# Reviewing a nanobody against a Burkholderiales response regulator

The target is a two-component system response regulator from Burkholderiales.

Target sequence: MRTLFVEDNAELREQIGELLAEEGLAVVDCDCAEDALRLYTTQRFDLVITDVSLPQMSGIDLARAILRAQPGAWVVFLSGYALGENLSSFGPHVRALLKPFELEQLQALVEAVRASCSLRA

Starting nanobody, numbered sequentially along the chain: QVQLVESGGGSVQPGGSLRLSCVVSGYGFIIGYWGWFRQVPGKGLEWVSGILTEPGSTYYADSVKGRFTISQDNAKNTVYLQMNSLKPEDTAMYYCAAFIVPYDEPYPRMYWGKGTQVTVSS

Computed backbone of the complex, before any changes:
């Protein structure tokens, strides 16, 4: 599955990017939401994983732009704090992981996305 | 088809002001995000400012905060960049870009204008 991963911290981006690749994801990463919007249009992504805290536009702002264009997109927020909002108000495939997260949580999300993609035929 | 056209560039003295406009022409589309970018010859493309069309949140690069203001007129499919207190380092080709879902192509694309030159010199 092709995954867009957005994280401004270079060390975390490398570490989490490796974890995602170990789960069998084809990862394209970047360090800001503005570049993520551009990359989102250059190829088809099955999953967007974004840190909430990004410079300038937040990961929430990024998600709003993507979901306005593709309401069914899979978006996973990575957050250092519990999000107070109702994630279902963003879209049916919006999820969050609290950092640090357990591998099993990531694996469950990946399987949900995989199942959704197989139904697109 | 969707096309972006910038206007409003020109030459001004330091401390001067310019207002850039960018209009989307075409039919049947949704604009999710507007961005202004600039490029100095021999340098990479620099993001300057952006606006989410809904809910209208605005963003600025640190180098332009307090001097530049982005705004939109959704009824005219137009974005503006008001540039005040211009400095020689603001000299660049300015491009607008938009994250757009065309009605007949139900996948988002990034469309770019051809650019408008801004020159700040005494």
């Amino acid at each position: 599955m092709r995954t867009l991963f957005v994280e401004d911290n270079a060390e975390l981006r490398e570490q989490i990017g490796e974890l995602l690749a170990e789960e069998g994801l084809a990862v394209v990463d970047c360090d800001c939401a503005e570049d993520a919007l551009r990359l989102y249009t250059t190829q088809r992504f099955d999953l967007v994983i974004t840190d909430v805290s990004l410079p300038q536009m937040s990961g929430i702002d990024l998600a709003r732009a993507i979901l306005r264009a593709q309401p069914g997109a899979w978006v996973v927020f990575l957050s250092g704090y519990a999000l107070g909002e109702n994630l279902s108000s963003f879209g049916p495939h919006v999820r969050a992981l609290l950092k640090p997260f357990e591998l099993e949580q990531l694996q469950a999300l990946v399987e949900a996305v995989r199942a959704s993609c197989s139904l697109r035929a | 088809q969707v096309q972006l056209v910038e206007s409003g560039g020109g030459s001004v003295q330091p401390g001067g002001s310019l207002r850039l406009s960018c209009v989307v022409s075409g039919y049947g589309f949704i604009i999710g995000y507007w961005g202004w970018f600039r490029q100095v010859p021999g340098k990479g493309l620099e993001w300057v400012s952006g606006i989410l069309t809904e809910p209208g949140s605005t963003y600025y690069a640190d180098s332009v905060k307090g001097r530049f203001t982005i705004s939109q007129d959704n009824a005219k499919n137009t974005v503006y960049l008001q540039m005040n207190s211009l400095k020689p380092e603001d000299t660049a080709m300015y491009y607008c870009a938009a994250f757009i879902v065309p009605y007949d192509e139900p996948y988002p694309r990034m469309y770019w204008g051809k650019g408008t030159q801004v020159t700040v010199s005494s």

All structures and binding effects here are computational inferences, not observations.

## R109G and M110Y

With R109G and M110Y, the predicted affinity of the binder for the target rises sharply, and this variant becomes the incumbent. Both positions are in CDR3. Y110 rests against the same helical patch of the target as methionine did, L37, R38 and T41, while position 109 only grazes target T41 before and after. Binder F99 also gains a contact with target I66. A broad aromatic ring may cover the patch better, and removing R109 takes a positive charge from the vicinity of target R38, but neither substitution is tested alone.

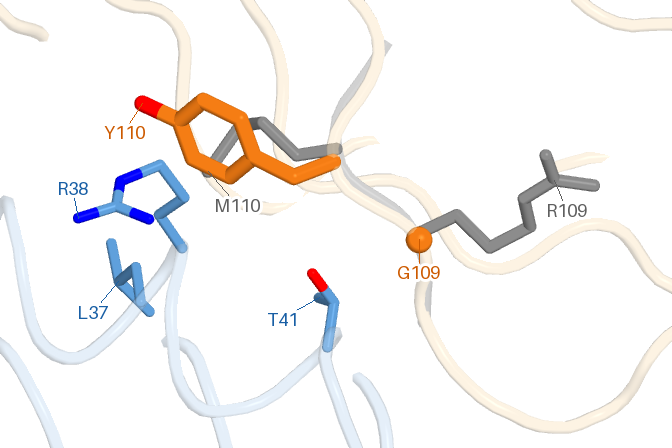
M110Y and R109G with target L37, R38 and T41, showing old side chains in gray, new ones in orange and target residues in blue. Here and below, any dashes link polar atoms that lie close in one sampled model; the description keeps to bonds found in a majority of the models.

## I31V and F99A

Swapped into the incumbent, I31V and F99A severely impair predicted binding, and the model can no longer place the binder reliably. I31 in CDR1 only brushes target R68, whereas F99 in CDR3 lies against target L37, Y40, T41, I66 and A69, bridging two helices. Alanine cannot fill that largely nonpolar space, making it the likelier cause.

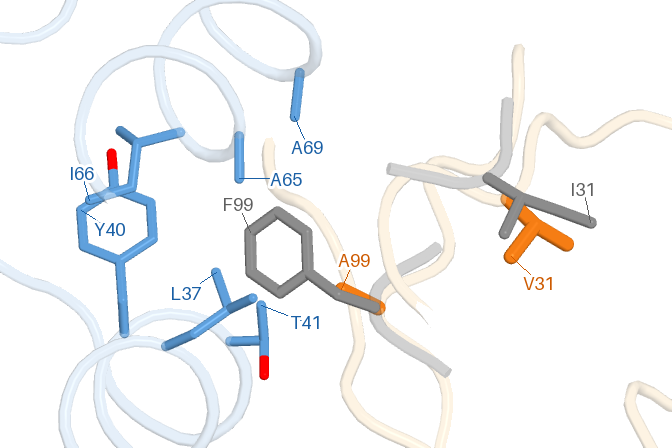
F99A and I31V, with target L37, Y40, T41, A65, I66 and A69.

## L52Y and Y107W

The binder is altered by L52Y and Y107W. Its modelled grip is thereby greatly loosened, with no dependable pose. In the incumbent, L52 in CDR2 touches target M57 and D61. Y107 in CDR3 hydrogen-bonds to the backbone of target Y40 and Q43 and leans on Y40, R44 and Q70. Both replacements add bulk, and tryptophan lacks the tyrosine hydroxyl, so either could disturb the fit.

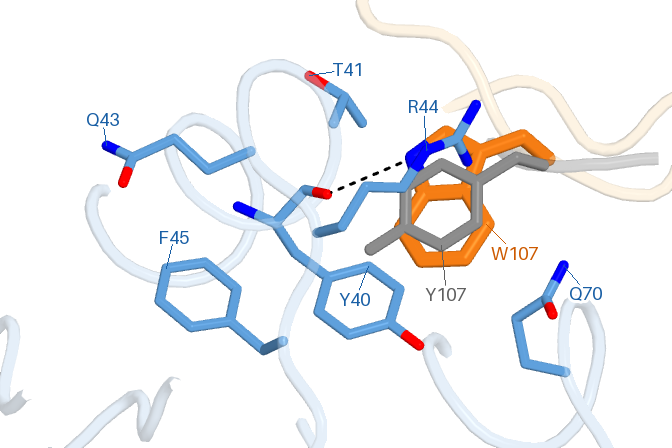
Y107W, with target Y40, T41, Q43, R44, F45 and Q70.

## Y59I and Y107P

Combining Y59I with Y107P is likely a major setback for predicted binding, and leaves the binder's position uncertain. Y59 in CDR2 covers the target's loop residues Q56 and M57 and hydrogen-bonds to D61, a bond that isoleucine's side chain cannot make. Proline at binder position 107 removes another ring and hydroxyl and constrains the backbone. Polar anchors on both sides of the interface may be lost together.

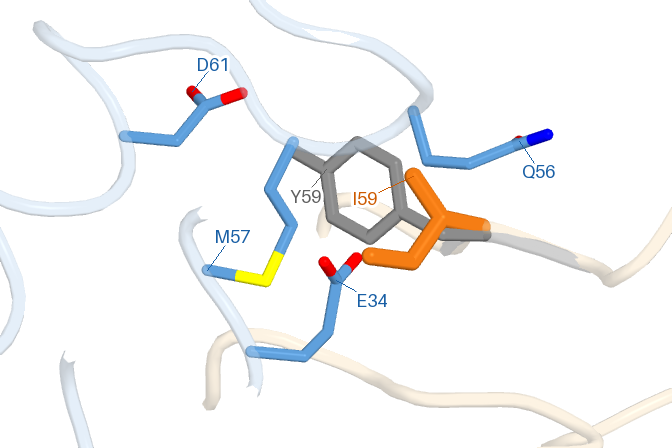
Y59I, laid onto the earlier design's pose, with target E34, Q56, M57 and D61.

## Y33F, Y107R and Y110L

Computed affinity following Y33F, Y107R and Y110L turns out much lower, and no convincing complex emerges. Y33 in CDR1, which contacts target L37 and M57, loses only its hydroxyl. Leucine offers the target's L37 patch less surface than Y110 does, and R107 would bring a positive charge close to target R44. The individual costs cannot be separated.

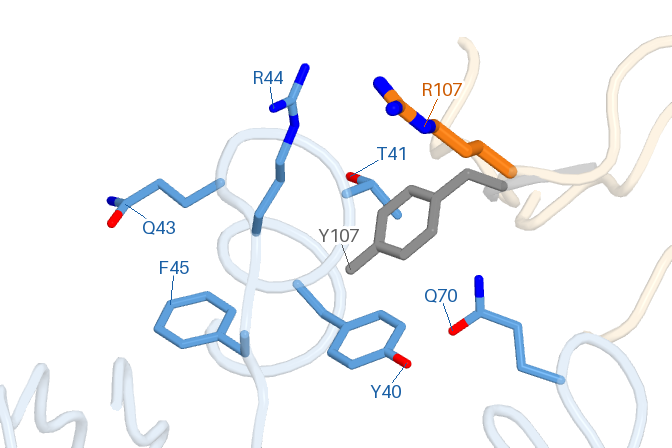
Y107R, with target Y40, T41, Q43, R44, F45 and Q70.

## Y59R, P106L and Y110F

With Y59R, P106L and Y110F, predicted affinity falls steeply and the pose becomes unreliable. Arginine could in principle pair with target D61, but it lacks the flat ring that Y59 lays over target Q56 and M57. Binder P106 hydrogen-bonds to target Q70 through its backbone, and leucine may relax the loop shape that presents this bond. Y110F looks mild, though its effect is hidden by the others.

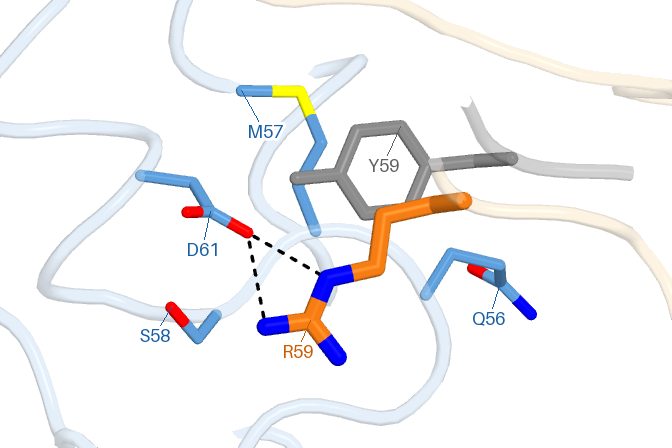
Y59R, with target Q56, M57, S58 and D61.

## G32L and F99L

Introduced into the incumbent, G32L and F99L boost predicted binding, and both are carried forward. G32 in CDR1 scarcely reaches target R68, whereas leucine settles against R68 and A69. L99 gives up most of phenylalanine's contacts, only skimming target L37 and T41. Binder I30 loses its hold on R68, and binder P108 trades target Q70 for T41. The new nonpolar surface at 32 plausibly outweighs the loss at 99, a reminder that a winning pair can contain a costly substitution.

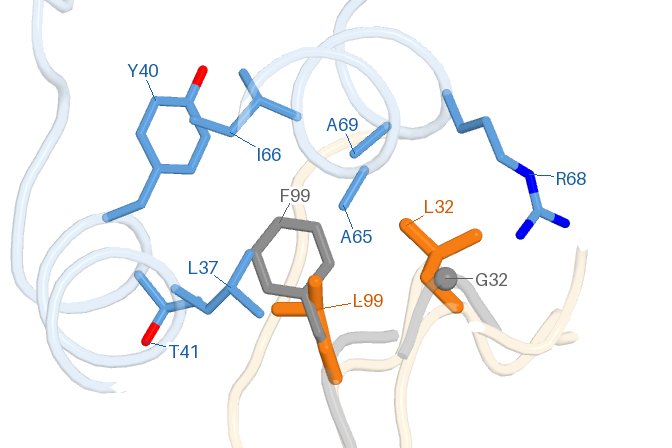
F99L and G32L, with target L37, Y40, T41, A65, I66, R68 and A69.

## L52Y and P108W

The binder receives L52Y and P108W. Its predicted grip is thereby much weakened, and the model finds no trustworthy placement. P108 in CDR3 nestles among target Y40, T41 and A69, where tryptophan would need far more room and would not brace the loop as proline does. Tyrosine at 52 may again crowd target M57 and D61.

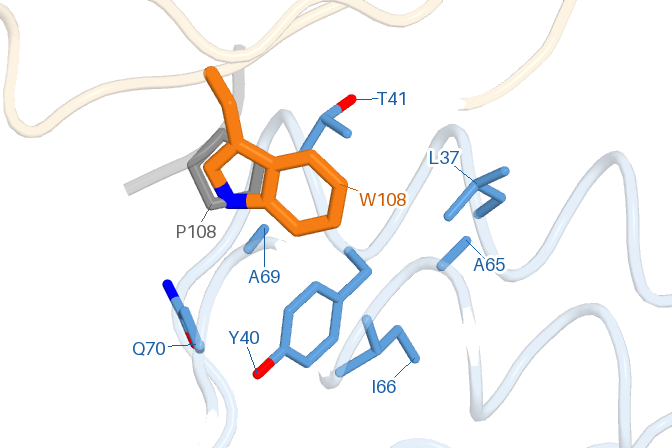
P108W, with target L37, Y40, T41, A65, I66, A69 and Q70.

## L52V, L99F and V101R

Together, L52V, L99F and V101R are likely an improvement in predicted binding, and they define the new incumbent. The restored F99 engages target L37, Y40, T41, A65, I66 and A69. R101 in CDR3 keeps valine's contact with A69 and adds a hydrogen bond to its backbone, a natural role for arginine near a helix end, where carbonyls are exposed. The smaller V52 still meets target M57 and D61.

Elsewhere, binder L32 reaches target A65, binder E54 meets target R68, and binder S57 hydrogen-bonds to target D61, while binder P108 lets go of T41. This suggests a closer fit along the target's D61 to A69 helix, with the credit undivided among the substitutions.

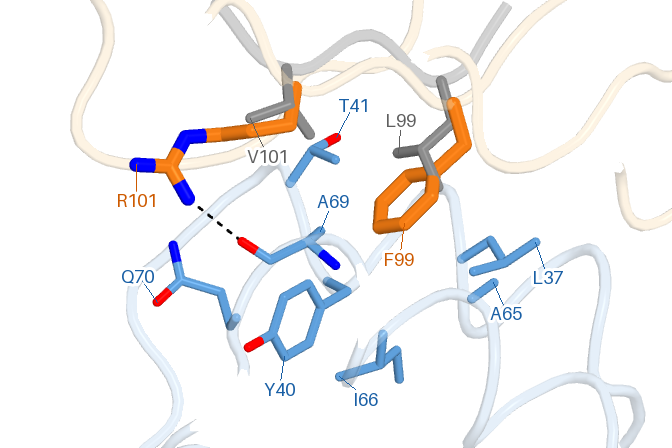
L99F and V101R, with target L37, Y40, T41, A65, I66, A69 and Q70.

## L32F and F99L

Predicted affinity following L32F and F99L turns out far lower. F32 keeps target R68 and A69 but loses A65, and L99 again makes only glancing contact with target L37 and T41. Binder V52 and S57 both lose target D61, and binder R101 no longer rests on A69. A larger residue at 32 evidently does not compensate for a smaller one at 99, and may hold the binder off the helix.

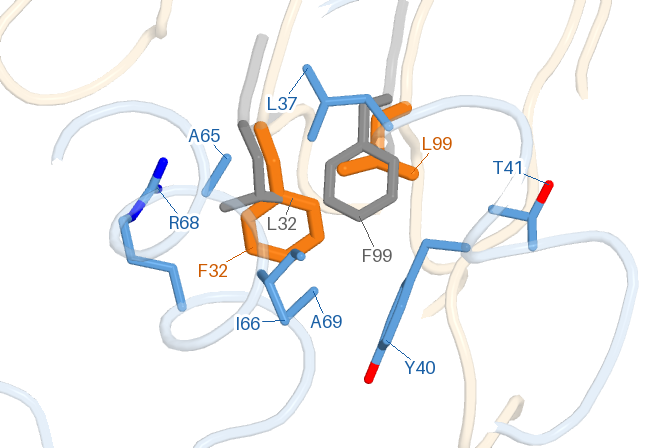
F99L and L32F, with target L37, Y40, T41, A65, I66, R68 and A69.

## Y59S and F99W

With Y59S and F99W, modelled affinity drops heavily, and the binder has no well-defined position. Serine retains a hydroxyl but is probably too short to replace Y59 against target Q56, M57 and D61. Tryptophan may overfill the space that F99 occupies between the target helices.

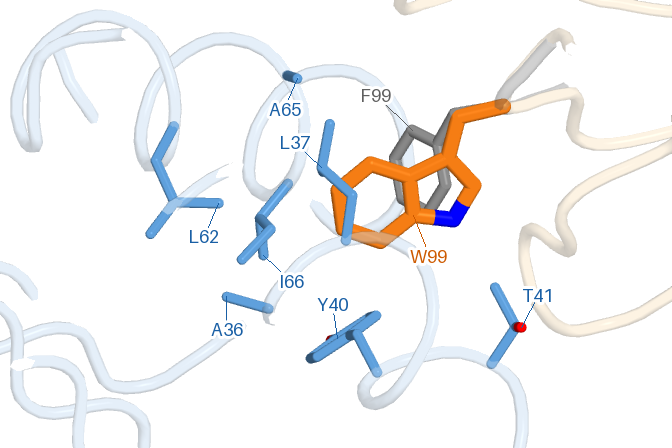
F99W, laid onto the earlier design's pose, with target A36, L37, Y40, T41, L62, A65 and I66.

## E54W and R101Y

Placed in the incumbent, E54W and R101Y strongly impair predicted binding. W54 in CDR2 touches target R64 as well as R68, but gives up a negative charge beside those arginines. Y101 stays against target A69 without the backbone hydrogen bond. Binder L32 also loses target A65, and F99 loses A69. Added aromatic surface seems a poor exchange for the charge, the bond and the close fit.

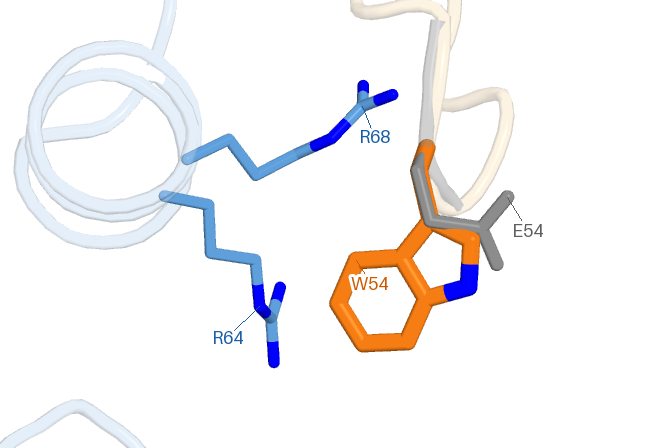
E54W, with target R64 and R68.

## L32D and E54Q

The binder takes on L32D and E54Q. Its computed grip is thereby drastically loosened, leaving no credible pose. Although aspartate might attract target R68, it puts a charge where L32 covers the nonpolar A65 and A69, and shedding water there is probably costly. Glutamine keeps roughly the shape of binder E54 but removes its charge near R68.

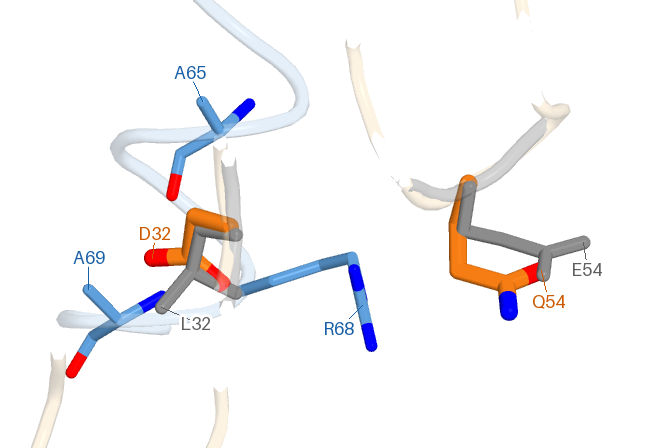
L32D and E54Q, laid onto the earlier design's pose, with target A65, R68 and A69.

## E54I and R101L

The pairing of E54I and R101L is likely a large setback for predicted binding. The pose shifts, and neither new residue keeps a steady contact with the target. The binder thus loses E54's contact with target R68 and R101's hydrogen bond to target A69, and F99 also leaves A69. These charged residues may help fix the binder's orientation in a way that aliphatic ones cannot.

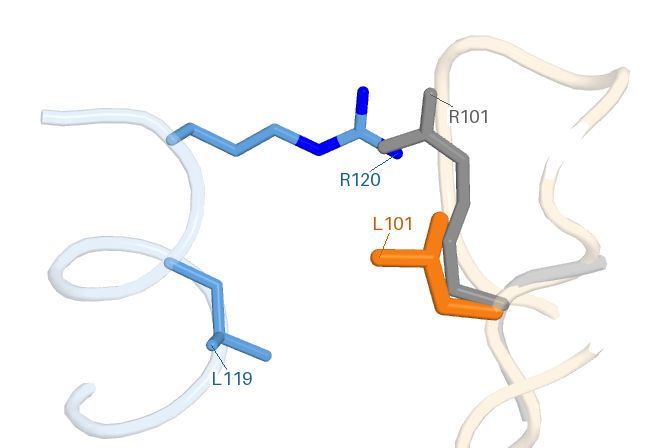
R101L, with the old binder laid onto the new pose and target L119 and R120 drawn.

## L32F and Y107V

Modelled affinity following L32F and Y107V turns out lower. This time F32 retains all of leucine's partners, target A65, R68 and A69. In the current incumbent, Y107 lies against target R44 and Q70 without its earlier backbone bonds, and valine just brushes Q70. The contacts therefore point to lost reach at 107, though they do not clear F32.

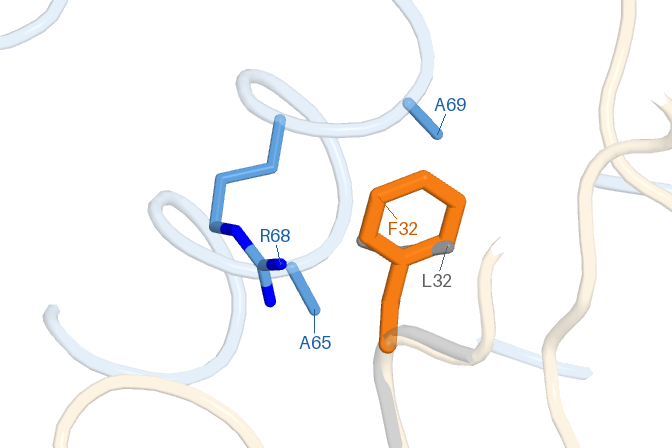
L32F, with target A65, R68 and A69.

## V52Y and Y107W

With V52Y and Y107W, predicted affinity falls a long way, and the pose cannot be trusted. These same residues also fared badly on the earlier incumbent, so the intervening gains do not rescue them. Crowding against target M57 and D61 at position 52, or against R44 and Q70 at 107, remains plausible.

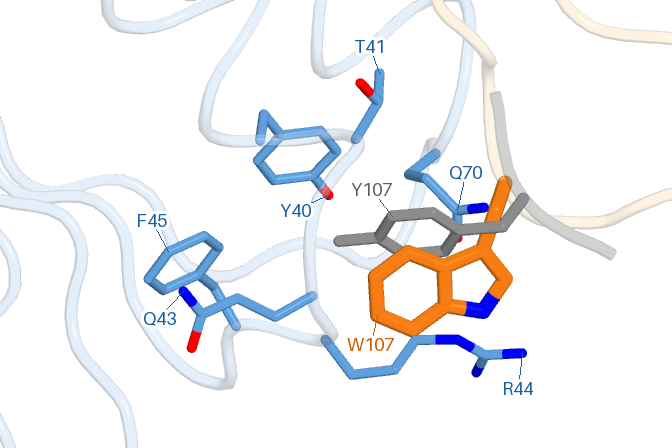
Y107W, laid onto the earlier design's pose, with target Y40, T41, Q43, R44, F45 and Q70.

## T53L, P55L and Y59A

Swapped into the incumbent, T53L, P55L and Y59A badly impair predicted binding, and the model settles on no clear arrangement. All lie in CDR2. The substitutions remove the hydroxyls of T53 and Y59, which hydrogen-bond to target R68 and D61 respectively, along with Y59's ring. P55 only grazes target D61 and R64, but may matter for the shape of the loop.

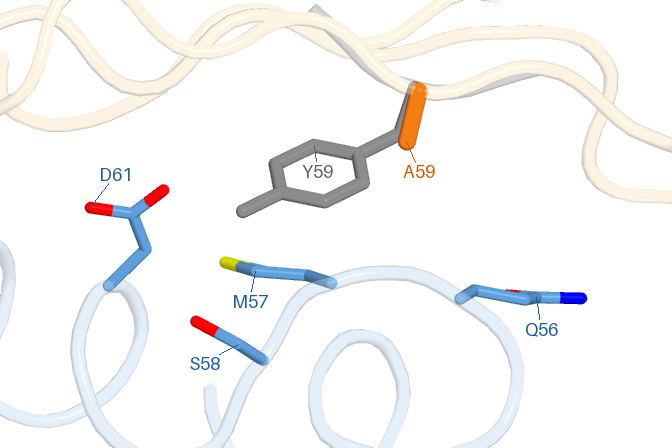
Y59A, laid onto the earlier design's pose, with target Q56, M57, S58 and D61.

## I30V, F99L and R101Q

The binder is altered by I30V, F99L and R101Q. Its predicted grip is thereby loosened. Position 30 in CDR1 remains marginal to target R68. L99 only skims target L37, T41 and A65, and Q101 touches target A69 without bonding to its backbone. Binder L32 loses target A65 and binder P108 loses Q70. The losses at 99 and 101 offer the readiest explanation.

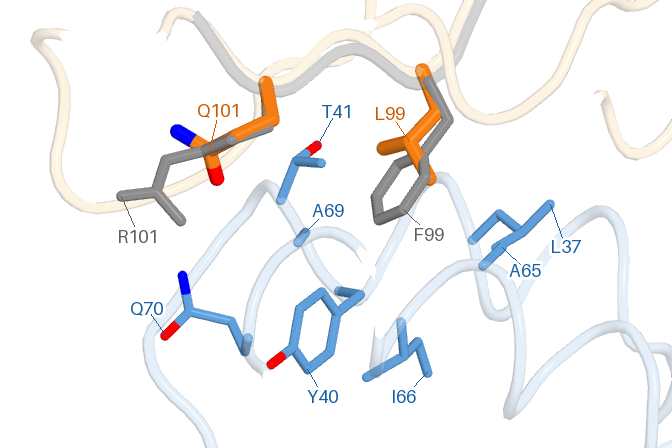
F99L and R101Q, with target L37, Y40, T41, A65, I66, A69 and Q70.

## The resulting design

The best design overall carries G32L, L52V, V101R, R109G and M110Y, with F99 restored. It is predicted to bind far better than the starting nanobody, and its interface is modelled with confidence.

Final sequence: QVQLVESGGGSVQPGGSLRLSCVVSGYGFIILYWGWFRQVPGKGLEWVSGIVTEPGSTYYADSVKGRFTISQDNAKNTVYLQMNSLKPEDTAMYYCAAFIRPYDEPYPGYYWGKGTQVTVSS

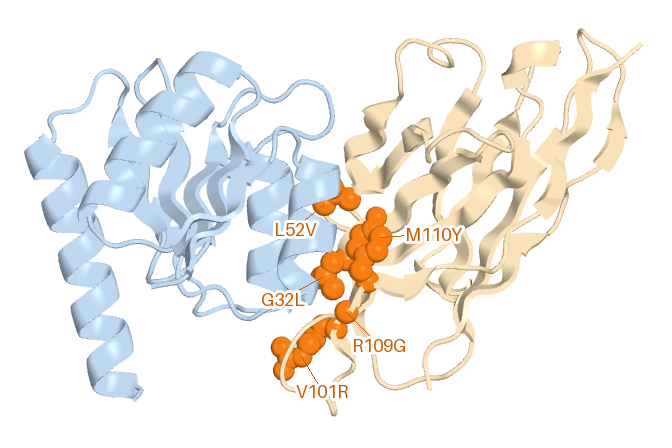
The whole final complex, with the target in pale blue, the binder in pale orange and side chains that differ from the start as orange spheres.

## What this target wants

The predictions favor a close nonpolar fit across the target's two helices. At the center, binder position 99 is best served by phenylalanine: leucine makes fewer contacts, and the alanine and tryptophan variants lose the pose. Leucine at 32 suits target A65, R68 and A69, and tyrosine at 110 suits L37, R38 and T41. Binder Y33 lies against target L37 and M57, and framework W47 against E34 and Q56, although W47 is never varied.

Around this core, the predictions favor polar anchors. Binder Y59 and S57 bond to target D61, T53 and E54 meet target R68, and R101 bonds to the backbone of target A69. The binder's P106, Y107 and P108 hold the edge formed by target Y40, R44 and Q70. Every variant replacing Y59 or Y107 fares worse.

The changes to avoid are a bulky ring at 52, where valine or leucine fits, tryptophan at 108, an acidic residue at 32, and loss of charge at 54 or 101. Because every step combines substitutions, these preferences are inferred from groups of changes, and they are firmest where a pattern recurs.